Target, a bacterial MqsR family toxin from a type II toxin-antitoxin system: MEKRKPHYGLDALKMLLLHESTRIVTRSGRLGAAMLGYFDDEAMVSRVIRLVPREFYKSMTTYGNSRIWQDVYRTKDGNVGIYVKLQKSLDGKGVIISFKPLDEEVV

Starting nanobody (VHH), numbered sequentially along the chain: QVQLQESGGGLVQAGGSLRLSCAASGNSFRRYIFGWYRQAPGKERELVASISRKGKGAYADSVKGRFTISRDNAKNTVYLQMNSLKPEDTAVYYCAALLYDYDDDDYDYDDAYLYWGQGTQVTVSS

Modelled complex:
Amino acid sequence: MEKRKPHYGLDALKMLLLHESTRIVTRSGRLGAAMLGYFDDEAMVSRVIRLVPREFYKSMTTYGNSRIWQDVYRTKDGNVGIYVKLQKSLDGKGVIISFKPLDEEVV
Amino acid sequence: QVQLQESGGGLVQAGGSLRLSCAASGNSFRRYIFGWYRQAPGKERELVASISRKGKGAYADSVKGRFTISRDNAKNTVYLQMNSLKPEDTAVYYCAALLYDYDDDDYDYDDAYLYWGQGTQVTVSS
């Protein structure tokens, strides 16, 4: 399912992600980030906490669980587009699910 | 529900120091994560520091080594010690509180558990 409204408050996600004890970075997120030159979790988080509400793209549920929403942001580092997917975990941590090059050119 | 009141802002010369305070009223201070945000005119609001419930601080790159966040659970107060201030630190500084209680509310959208103070102005002159 998809919706055009954030499921999570962006400022709340940022507060969770800034502190190591309340964040999770997935292996998929780290692999994508490395392609963009972000080589550790702190570098990824430093970029994510600079996201702004206007960069929100969509919220979507996972294929296997329609109760878990994931918020997608589209941003950039210079001319390089970045796809960022965020959620909260069931125990309340901020999660970077995806951090990778955009597949398509920005229109 | 928590209410937040910032204080300690003002005018300071570059290289100087200020300490901001955020007094929290209401129940359950110890259950909150706190953060400091700032917003300069014409710029997006940015998170500069946060502190865990156990008192461990974390910082944005732009303030690491210069700013220290702390909390005093006995006084229900959060502090931001700002040293080596630069003109670029000029902004309104906001205290924020996030209730870190996930019993069954992991799908909240509207930031229902995130509370804001009214802000305090910090001006750093060159």
């Amino acid at each position: 399912m998809e919706k055009r409204k954030p499921h999570y408050g962006l400022d709340a996600l940022k507060m969770l992600l800034l502190h190591e004890s309340t964040r999770i970075v997935t292996r998929s997120g780290r692999l994508g980030a490395a392609m963009l030159g972000y080589f550790d979790d702190e570098a990824m988080v430093s970029r994510v906490i600079r996201l702004v509400p206007r960069e929100f793209y969509k919220s979507m549920t996972t294929y296997g669980n329609s109760r878990i929403w994931q918020d997608v942001y589209r941003t950039k580092d210079g001319n390089v587009g970045i796809y960022v997917k965020l959620q909260k975990s069931l125990d309340g941590k901020g999660v970077i699910i995806s951090f990778k090059p955009l597949d398509e050119e920005v229109v | 529900q928590v209410q937040l009141q910032e204080s300690g802002g003002g005018l300071v010369q570059a290289g100087g120091s200020l300490r901001l305070s955020c007094a929290a009223s209401g129940n359950s201070f110890r259950r909150y994560i706190f953060g400091w945000y700032r917003q300069a005119p014409g710029k997006e609001r940015e998170l500069v520091a946060s502190i865990s419930r156990k008192g461990k601080g974390a910082y944005a790159d732009s303030v690491k080594g210069r700013f220290t966040i702390s909390r005093d659970n006995a006084k229900n107060t959060v502090y931001l010690q700002m040293n080596s201030l630069k003109p670029e630190d000029t902004a309104v500084y906001y205290c924020a509180a996030l209730l870190y209680d996930y019993d069954d509310d992991d799908y909240d959208y509207d930031d229902a558990y995130l509370y804001w103070g009214q802000g305090t102005q910090v001006t750093v002159s060159s």

Every structure and binding outcome here is computed, and none is measured in an experiment.

## Mutant 1: Tyr107Ile/Tyr109Trp

The CDR3 pair Tyr107Ile/Tyr109Trp ranks lower than the starting design, which remains the running best. Binder Tyr107 originally lies against target His7 and Arg67 and hydrogen-bonds with both, while binder Tyr109 rests on target Pro6 and His7. The mutant cannot be placed reliably on the target, so there are no new contacts to compare, and neither replacement can be singled out.

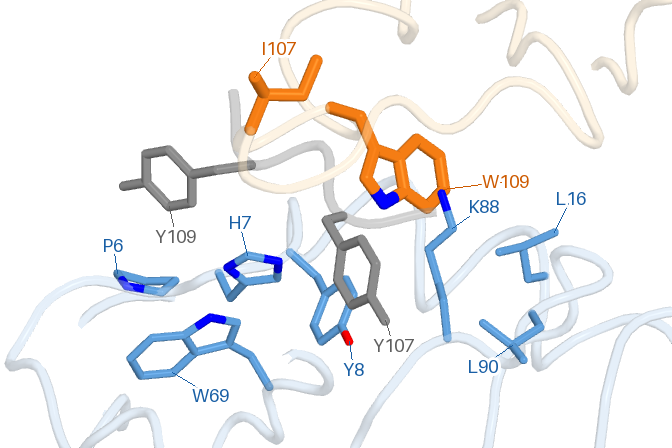
Tyr107Ile/Tyr109Trp overlaid on the earlier pose, with old side chains in gray, new ones in orange and target residues, including Pro6 and His7, in blue. Each close-up shows one of several predicted models, with close polar atoms joined by dashes; some don't hold up in repeat predictions, and the text doesn't count them.

## Mutant 2: Tyr109Asp/Ala112Leu

With Tyr109Asp/Ala112Leu in CDR3, predicted binding is improved, and both replacements enter the running best. Binder Ala112 has no consistent partner, whereas leucine reaches target Tyr8, Ala12, Leu13, Leu16 and Lys88, a largely hydrophobic patch. Binder Asp109 gives up the tyrosine's contacts with target Pro6 and His7 and finds no stable substitute.

Elsewhere, binder Tyr107 picks up target Leu90, and target Met15 gains binder Leu114 while losing Leu47 and Leu98. Burial of the new leucine is a plausible source of the gain, although this mutant does not separate the two replacements.

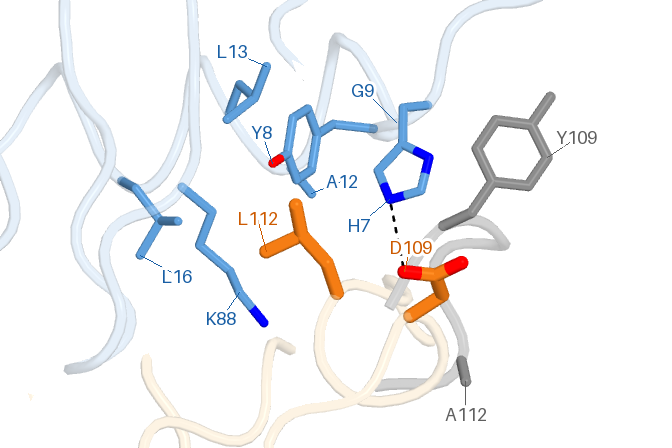
Tyr109Asp/Ala112Leu near target Tyr8, Ala12, Leu13, Leu16 and Lys88, with the old binder overlaid on the new pose.

## Mutant 3: Tyr59Leu/Tyr107Thr

Tyr59Leu/Tyr107Thr ranks far worse than the running best and is dropped. Before the change, Tyr59 in CDR2 only grazes target Leu18, and Tyr107 in CDR3 leans on target Leu90. No dependable binding mode emerges afterward. Both mutants that remove binder Tyr107 fare poorly, which suggests that its ring matters, but each also carries a second replacement.

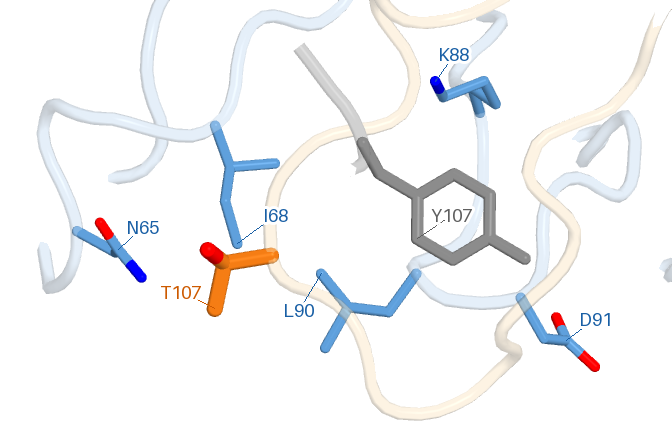
Tyr107Thr overlaid on the earlier pose, near target Ile68, Lys88 and Leu90.

## Mutant 4: Leu112Lys

Leu112Lys in CDR3 is inferior to the running best by the score, so leucine stays. The lysine holds none of the contacts with target Tyr8, Ala12, Leu13, Leu16 and Lys88. Target Met15 also shifts back from binder Leu114 to Leu47 and Leu98. A positive charge is probably costly to bury among these nonpolar side chains, especially beside target Lys88.

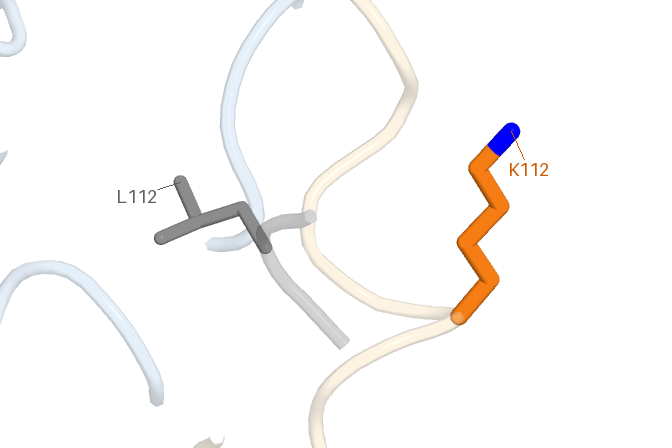
Leu112Lys with the old binder overlaid on the new pose and no target residue near enough to draw.

## Mutant 5: Ile33Tyr

Ile33Tyr in CDR1 reduces predicted binding and is not kept. The isoleucine sits against target Met15, but the mutant docks differently, with the tyrosine on target Met35 and Pro101. The larger ring may not fit beside target Met15, and its new contacts belong to another pose, so they cannot be read as additions to the existing interface.

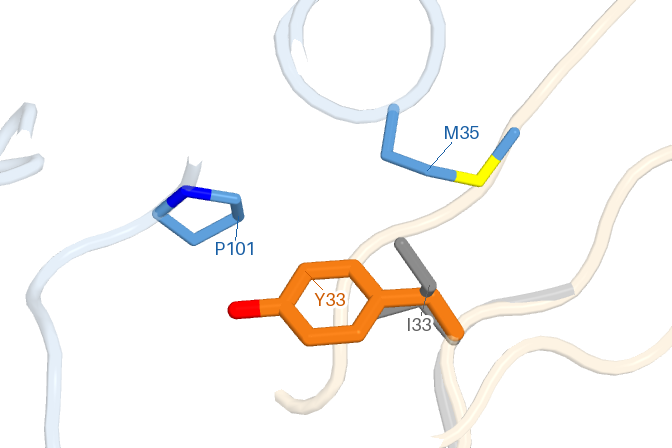
Ile33Tyr beside target Met35 and Pro101, with the old binder overlaid on the new pose.

## Mutant 6: Gly57Arg/Tyr102His

Gly57Arg/Tyr102His ranks lower, leaving the running best as it is. In CDR2, Arg57 only brushes target His19, just as glycine does. In CDR3, Tyr102 lies on target Asp91 and Gly92, while histidine keeps only a faint contact with Asp91. Binder Leu98 regains target Met15. These changes do not establish which replacement causes the decline.

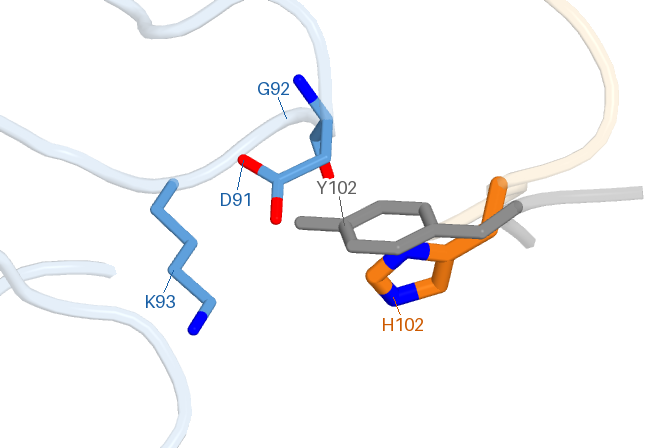
Tyr102His beside target Asp91, Gly92 and Lys93.

## Mutant 7: Gly35Tyr

The CDR1 replacement Gly35Tyr ranks worse than the running best and is set aside. The glycine is just within reach of target Met15. With tyrosine, the binder takes another pose, in which the new side chain lies on target Leu31 and hydrogen-bonds to its backbone. As at binder position 33, there appears to be too little room for a ring facing target Met15.

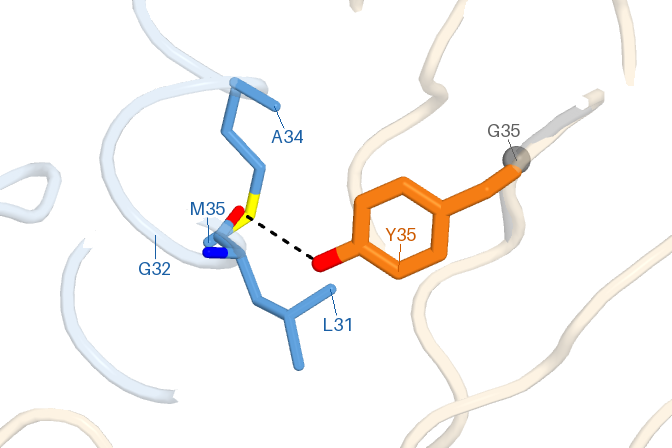
Gly35Tyr near target Leu31, Gly32, Ala34 and Met35, with the old binder overlaid on the new pose.

## Mutant 8: Ser52His

With Ser52His in CDR2, predicted binding is sharply reduced, and the running best keeps its serine. That small side chain fits against target His19, whereas the histidine mutant has no trustworthy placement. Crowding by the imidazole ring is a reasonable guess, though there are no new contacts to confirm it.

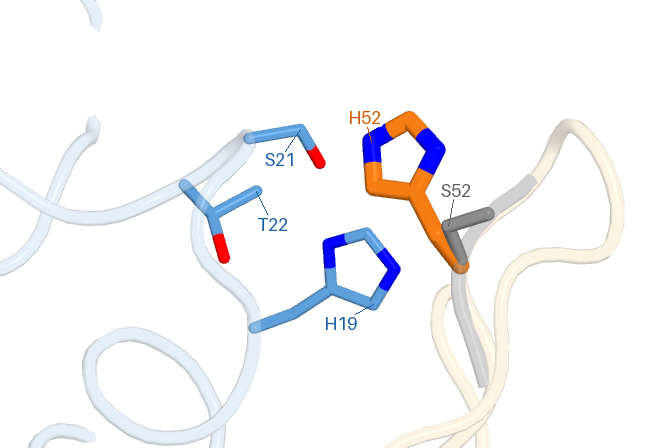
Ser52His overlaid on the earlier pose, beside target His19, Ser21 and Thr22.

## Mutant 9: Gly57Asn

Gly57Asn in CDR2 ranks lower than the running best and is not carried forward. Either residue makes only glancing contact with target His19, but the neighbors suffer: binder Ser52 loses its packing against that histidine, and binder Lys56 loses its backbone hydrogen bond to it. Glycine may allow a loop shape that brings these neighbors onto the target.

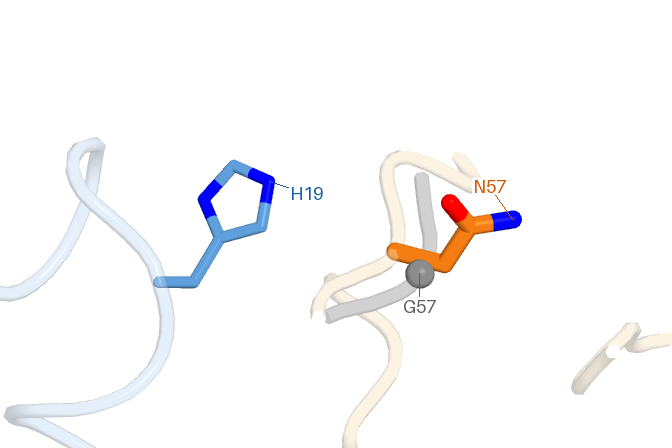
Gly57Asn beside target His19.

## Mutant 10: Ala58Met

Ala58Met in CDR2 is far inferior by the score, so alanine remains. Its methyl group nestles against target Leu18 and His19, and with methionine the prediction does not settle on a convincing complex. The space probably suits only a short side chain, in which case extra hydrophobic bulk would hold the surfaces apart.

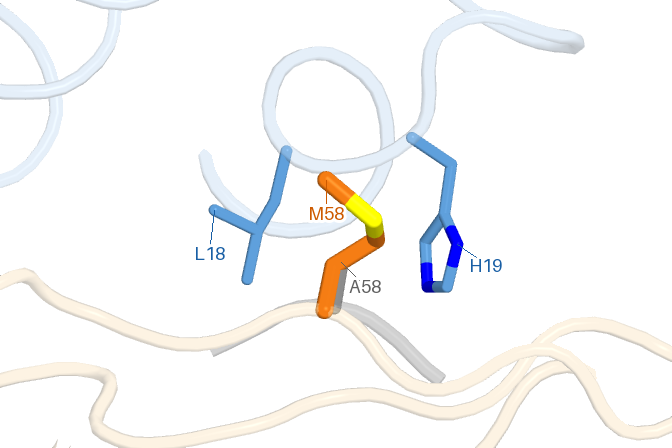
Ala58Met beside target Leu18 and His19.

## Mutant 11: Gly57Ile

Gly57Ile ranks far lower than the running best and is discarded. The glycine has only marginal contact with target His19, yet replacing it leaves the whole binding mode uncertain. A beta-branched residue restricts the backbone strongly, so this fits the idea that CDR2 needs glycine's conformational freedom. The asparagine and arginine mutants point the same way, although the latter includes another replacement.

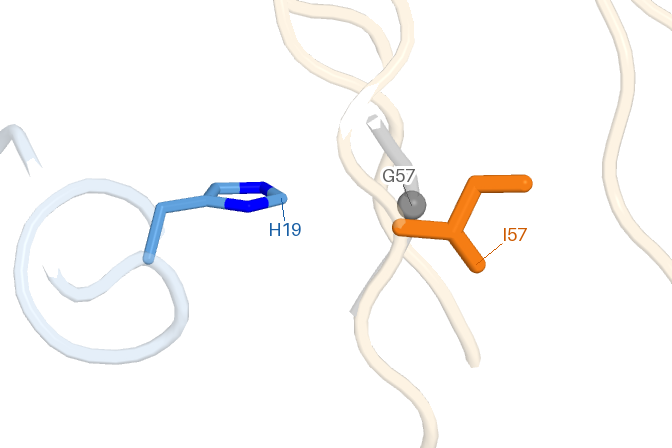
Gly57Ile beside target His19.

## Mutant 12: Tyr102Ala

Tyr102Ala in CDR3 ranks higher and becomes the running best. Removing the ring gives up packing on target Asp91 and Gly92, leaving a light touch on Asp91. Over in CDR2, binder Lys56 gains a salt bridge with target Glu20.

The local contacts do not explain the gain, though a smaller residue may let the binder settle a little differently. Since the tyrosine is dispensable, its loss alone is unlikely to account for the result of Gly57Arg/Tyr102His.

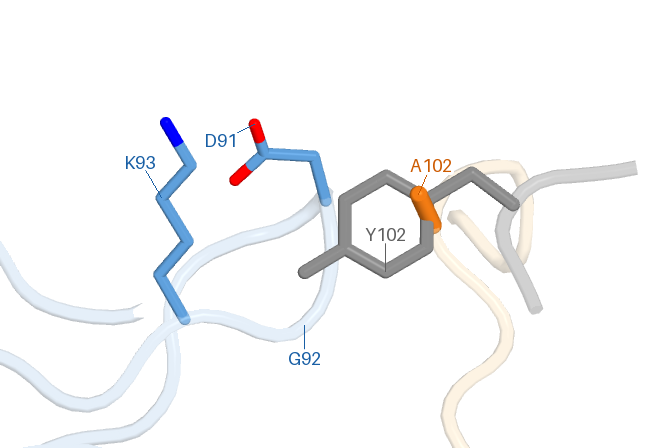
Tyr102Ala beside target Asp91, Gly92 and Lys93.

## Mutant 13: Asp104Asn

After Asp104Asn in CDR3, predicted binding is reduced, and the aspartate is retained. It skims target Leu90 and Asp91, while asparagine has no lasting target contact. The salt bridge from binder Lys56 to target Glu20 also disappears. The replacement removes a charge with little change in size, so an indirect electrostatic or loop effect is possible, but such sparse contacts leave the cause open.

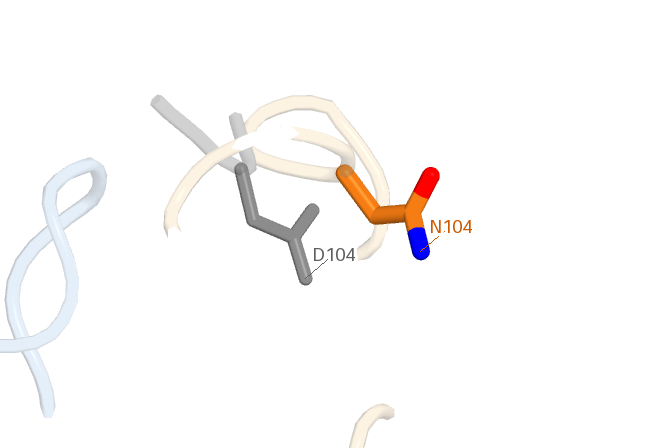
Asp104Asn, with no target residue close enough to be shown.

## Mutant 14: Leu112Val

Leu112Val ranks worse than the running best and is not adopted. Leucine here spans target Tyr8, Ala12, Leu13 and Lys88, of which valine reaches only Lys88. Binder Ile33 loses target Met15, and binder Lys56 loses its packing on target His19 and its salt bridge to Glu20. New contacts from binder Leu47 to target Met15 and from binder Ser50 to target His19, including a hydrogen bond, evidently do not compensate.

Taken with the lysine mutant, this suggests that binder position 112 needs both nonpolar character and enough length to reach the patch.

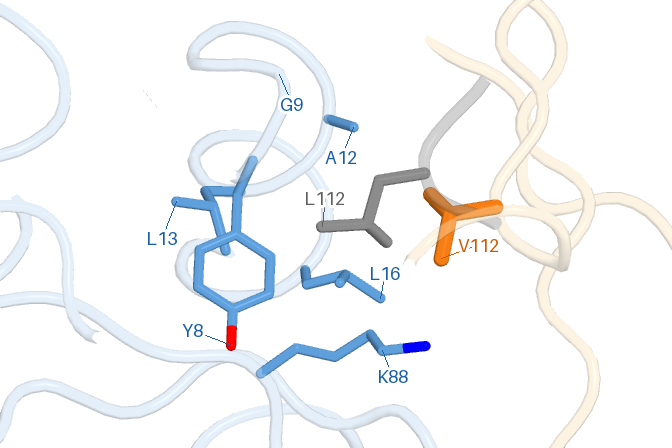
Leu112Val near target Tyr8, Ala12, Leu13, Leu16 and Lys88.

## Mutant 15: Ser52Asp

Ser52Asp in CDR2 is far superior by the score and joins the running best. Aspartate preserves the contact with target His19 and adds a hydrogen bond to target Ser21. In CDR3, Tyr107 also gains a hydrogen bond to the backbone of target Leu90. A compact carboxylate is a good hydrogen-bond acceptor, and it seems to reach target Ser21 without the crowding suspected for histidine.

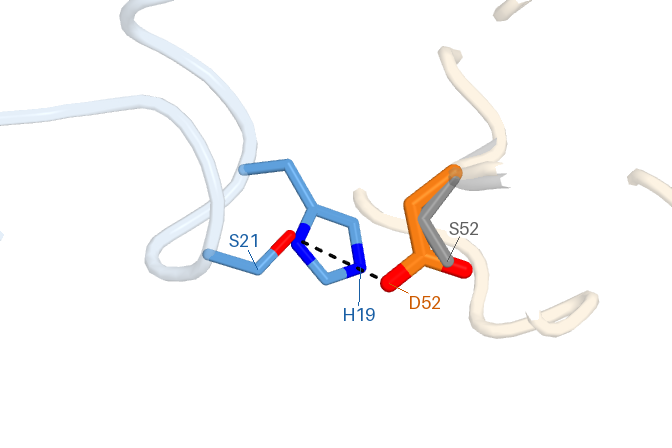
Ser52Asp beside target His19 and Ser21.

## Mutant 16: Tyr100Gln/Asp109Glu

The CDR3 pair Tyr100Gln/Asp109Glu leaves predicted binding essentially unchanged, and the running best stands. Binder Tyr100 covers target Leu16, Thr22 and Gly92, and glutamine trades that packing for a hydrogen bond to the Gly92 backbone. Binder Asp109 by now makes a backbone hydrogen bond to target Lys88, which Glu109 lacks, and the bond from binder Tyr107 to target Leu90 goes too. The new polar contact may offset these losses, but the two replacements cannot be weighed separately.

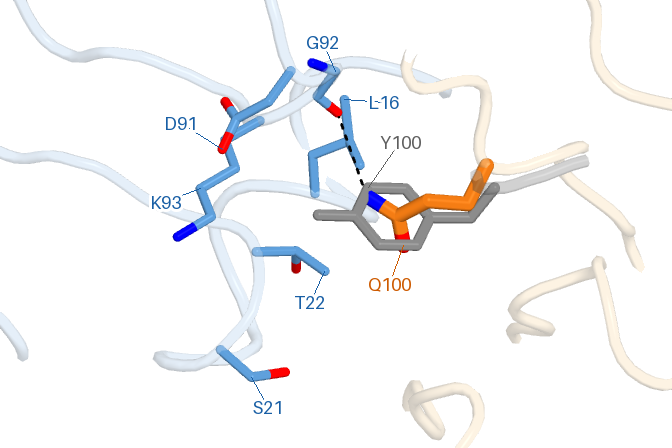
Tyr100Gln near target Leu16, Thr22 and Gly92.

## Mutant 17: Lys56Asn/Leu98Met

Lys56Asn/Leu98Met ranks about level with the running best and is not taken up. In CDR2, Asn56 keeps the backbone hydrogen bond to target His19 but loses the lysine's packing there. In CDR3, Met98 extends the leucine's contact with target Leu16 to Ala12 and Met15. Meanwhile, binder Tyr107 loses both its packing and its hydrogen bond with target Leu90. Gains and losses may roughly cancel.

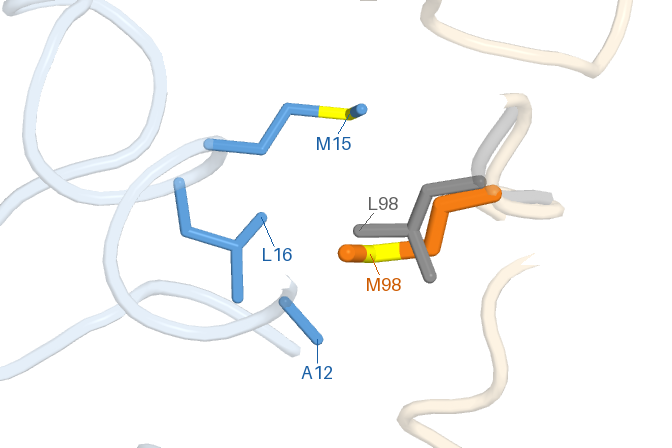
Leu98Met beside target Ala12, Met15 and Leu16.

## Mutant 18: Ser50Leu/Ala58Asp

Ser50Leu/Ala58Asp in CDR2 ranks far worse than the running best and is rejected. Binder Ser50 lies at the edge of target Met15, Leu18 and His19, and binder Ala58 fits against the last two. The mutant docks differently, putting Leu50 on target Met35 and Asp58 on target Asn79 and Val80. Added bulk at binder position 50, a charge facing target Leu18, or both could disfavor the original pose.

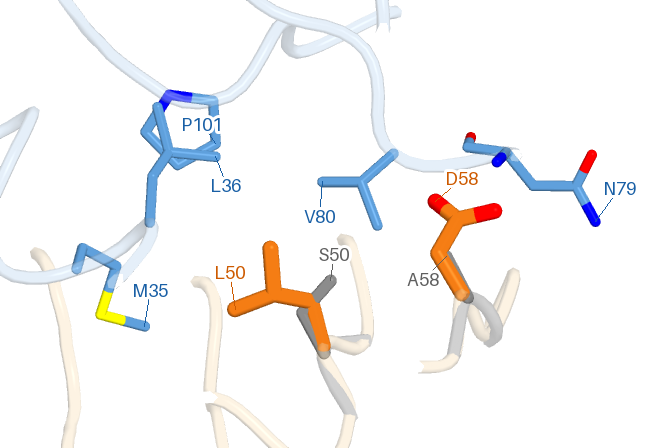
Ser50Leu/Ala58Asp near target Met35, Asn79 and Val80, with the old binder overlaid on the new pose.

## Final design

The best design overall is mutant 15, which carries Ser52Asp/Tyr102Ala/Tyr109Asp/Ala112Leu. It ranks far higher than the start, and its interface is predicted with confidence.

Final sequence: QVQLQESGGGLVQAGGSLRLSCAASGNSFRRYIFGWYRQAPGKERELVASIDRKGKGAYADSVKGRFTISRDNAKNTVYLQMNSLKPEDTAVYYCAALLYDADDDDYDDDDLYLYWGQGTQVTVSS

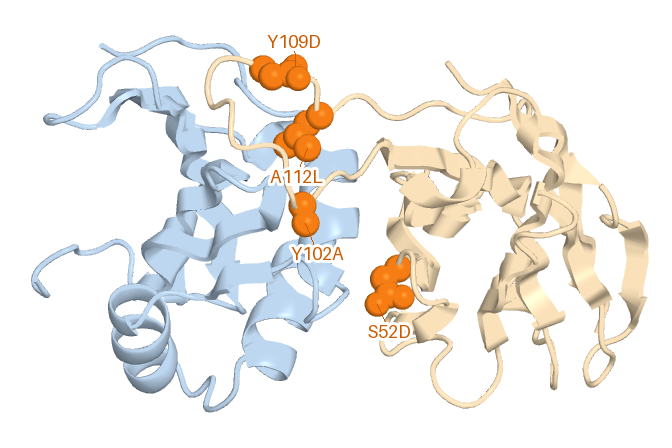
The whole final complex, with the target in pale blue, the binder in pale orange and the side chains that differ from the start as orange spheres.

## What this target wants from a binder

The predictions favor hydrophobic coverage of the target helix that carries Ala12, Leu13, Met15 and Leu16. Binder Leu112 is the best-supported case, also reaching target Tyr8 and Lys88 and outranking both the shorter valine and the charged lysine. Binder Ile33, Leu98, Tyr100 and Leu114 add to this surface, while Tyr107 lies on target Ile68, Ser89 and Leu90.

Around target Leu18, His19 and Ser21, they favor compact CDR2 residues: aspartate at 52 for its hydrogen bond, glycine at 57, probably for loop shape, and alanine at 58 for a close fit.

The framework also contributes, although no mutant tests it. Binder Tyr37, Arg45 and Trp116 surround target Asp11, and binder Leu47 rests on target Lys14 and Leu18. Binder Glu44 forms a salt bridge with target Arg54, and binder Asp61 hydrogen-bonds to target Ser46. A salt bridge from Asp108 in CDR3 to target Arg67 is likewise untested.

Alanine is favored over tyrosine at binder position 102, and aspartate over asparagine at 104, for reasons the contacts leave unclear. Positions 56, 98, 100 and 109 show some tolerance in paired replacements. The predictions argue against tyrosine at 33 or 35, histidine at 52, replacing Gly57 and enlarging Ala58. With less certainty, because the evidence comes from pairs, they also disfavor leucine at 50 and the loss of Tyr107.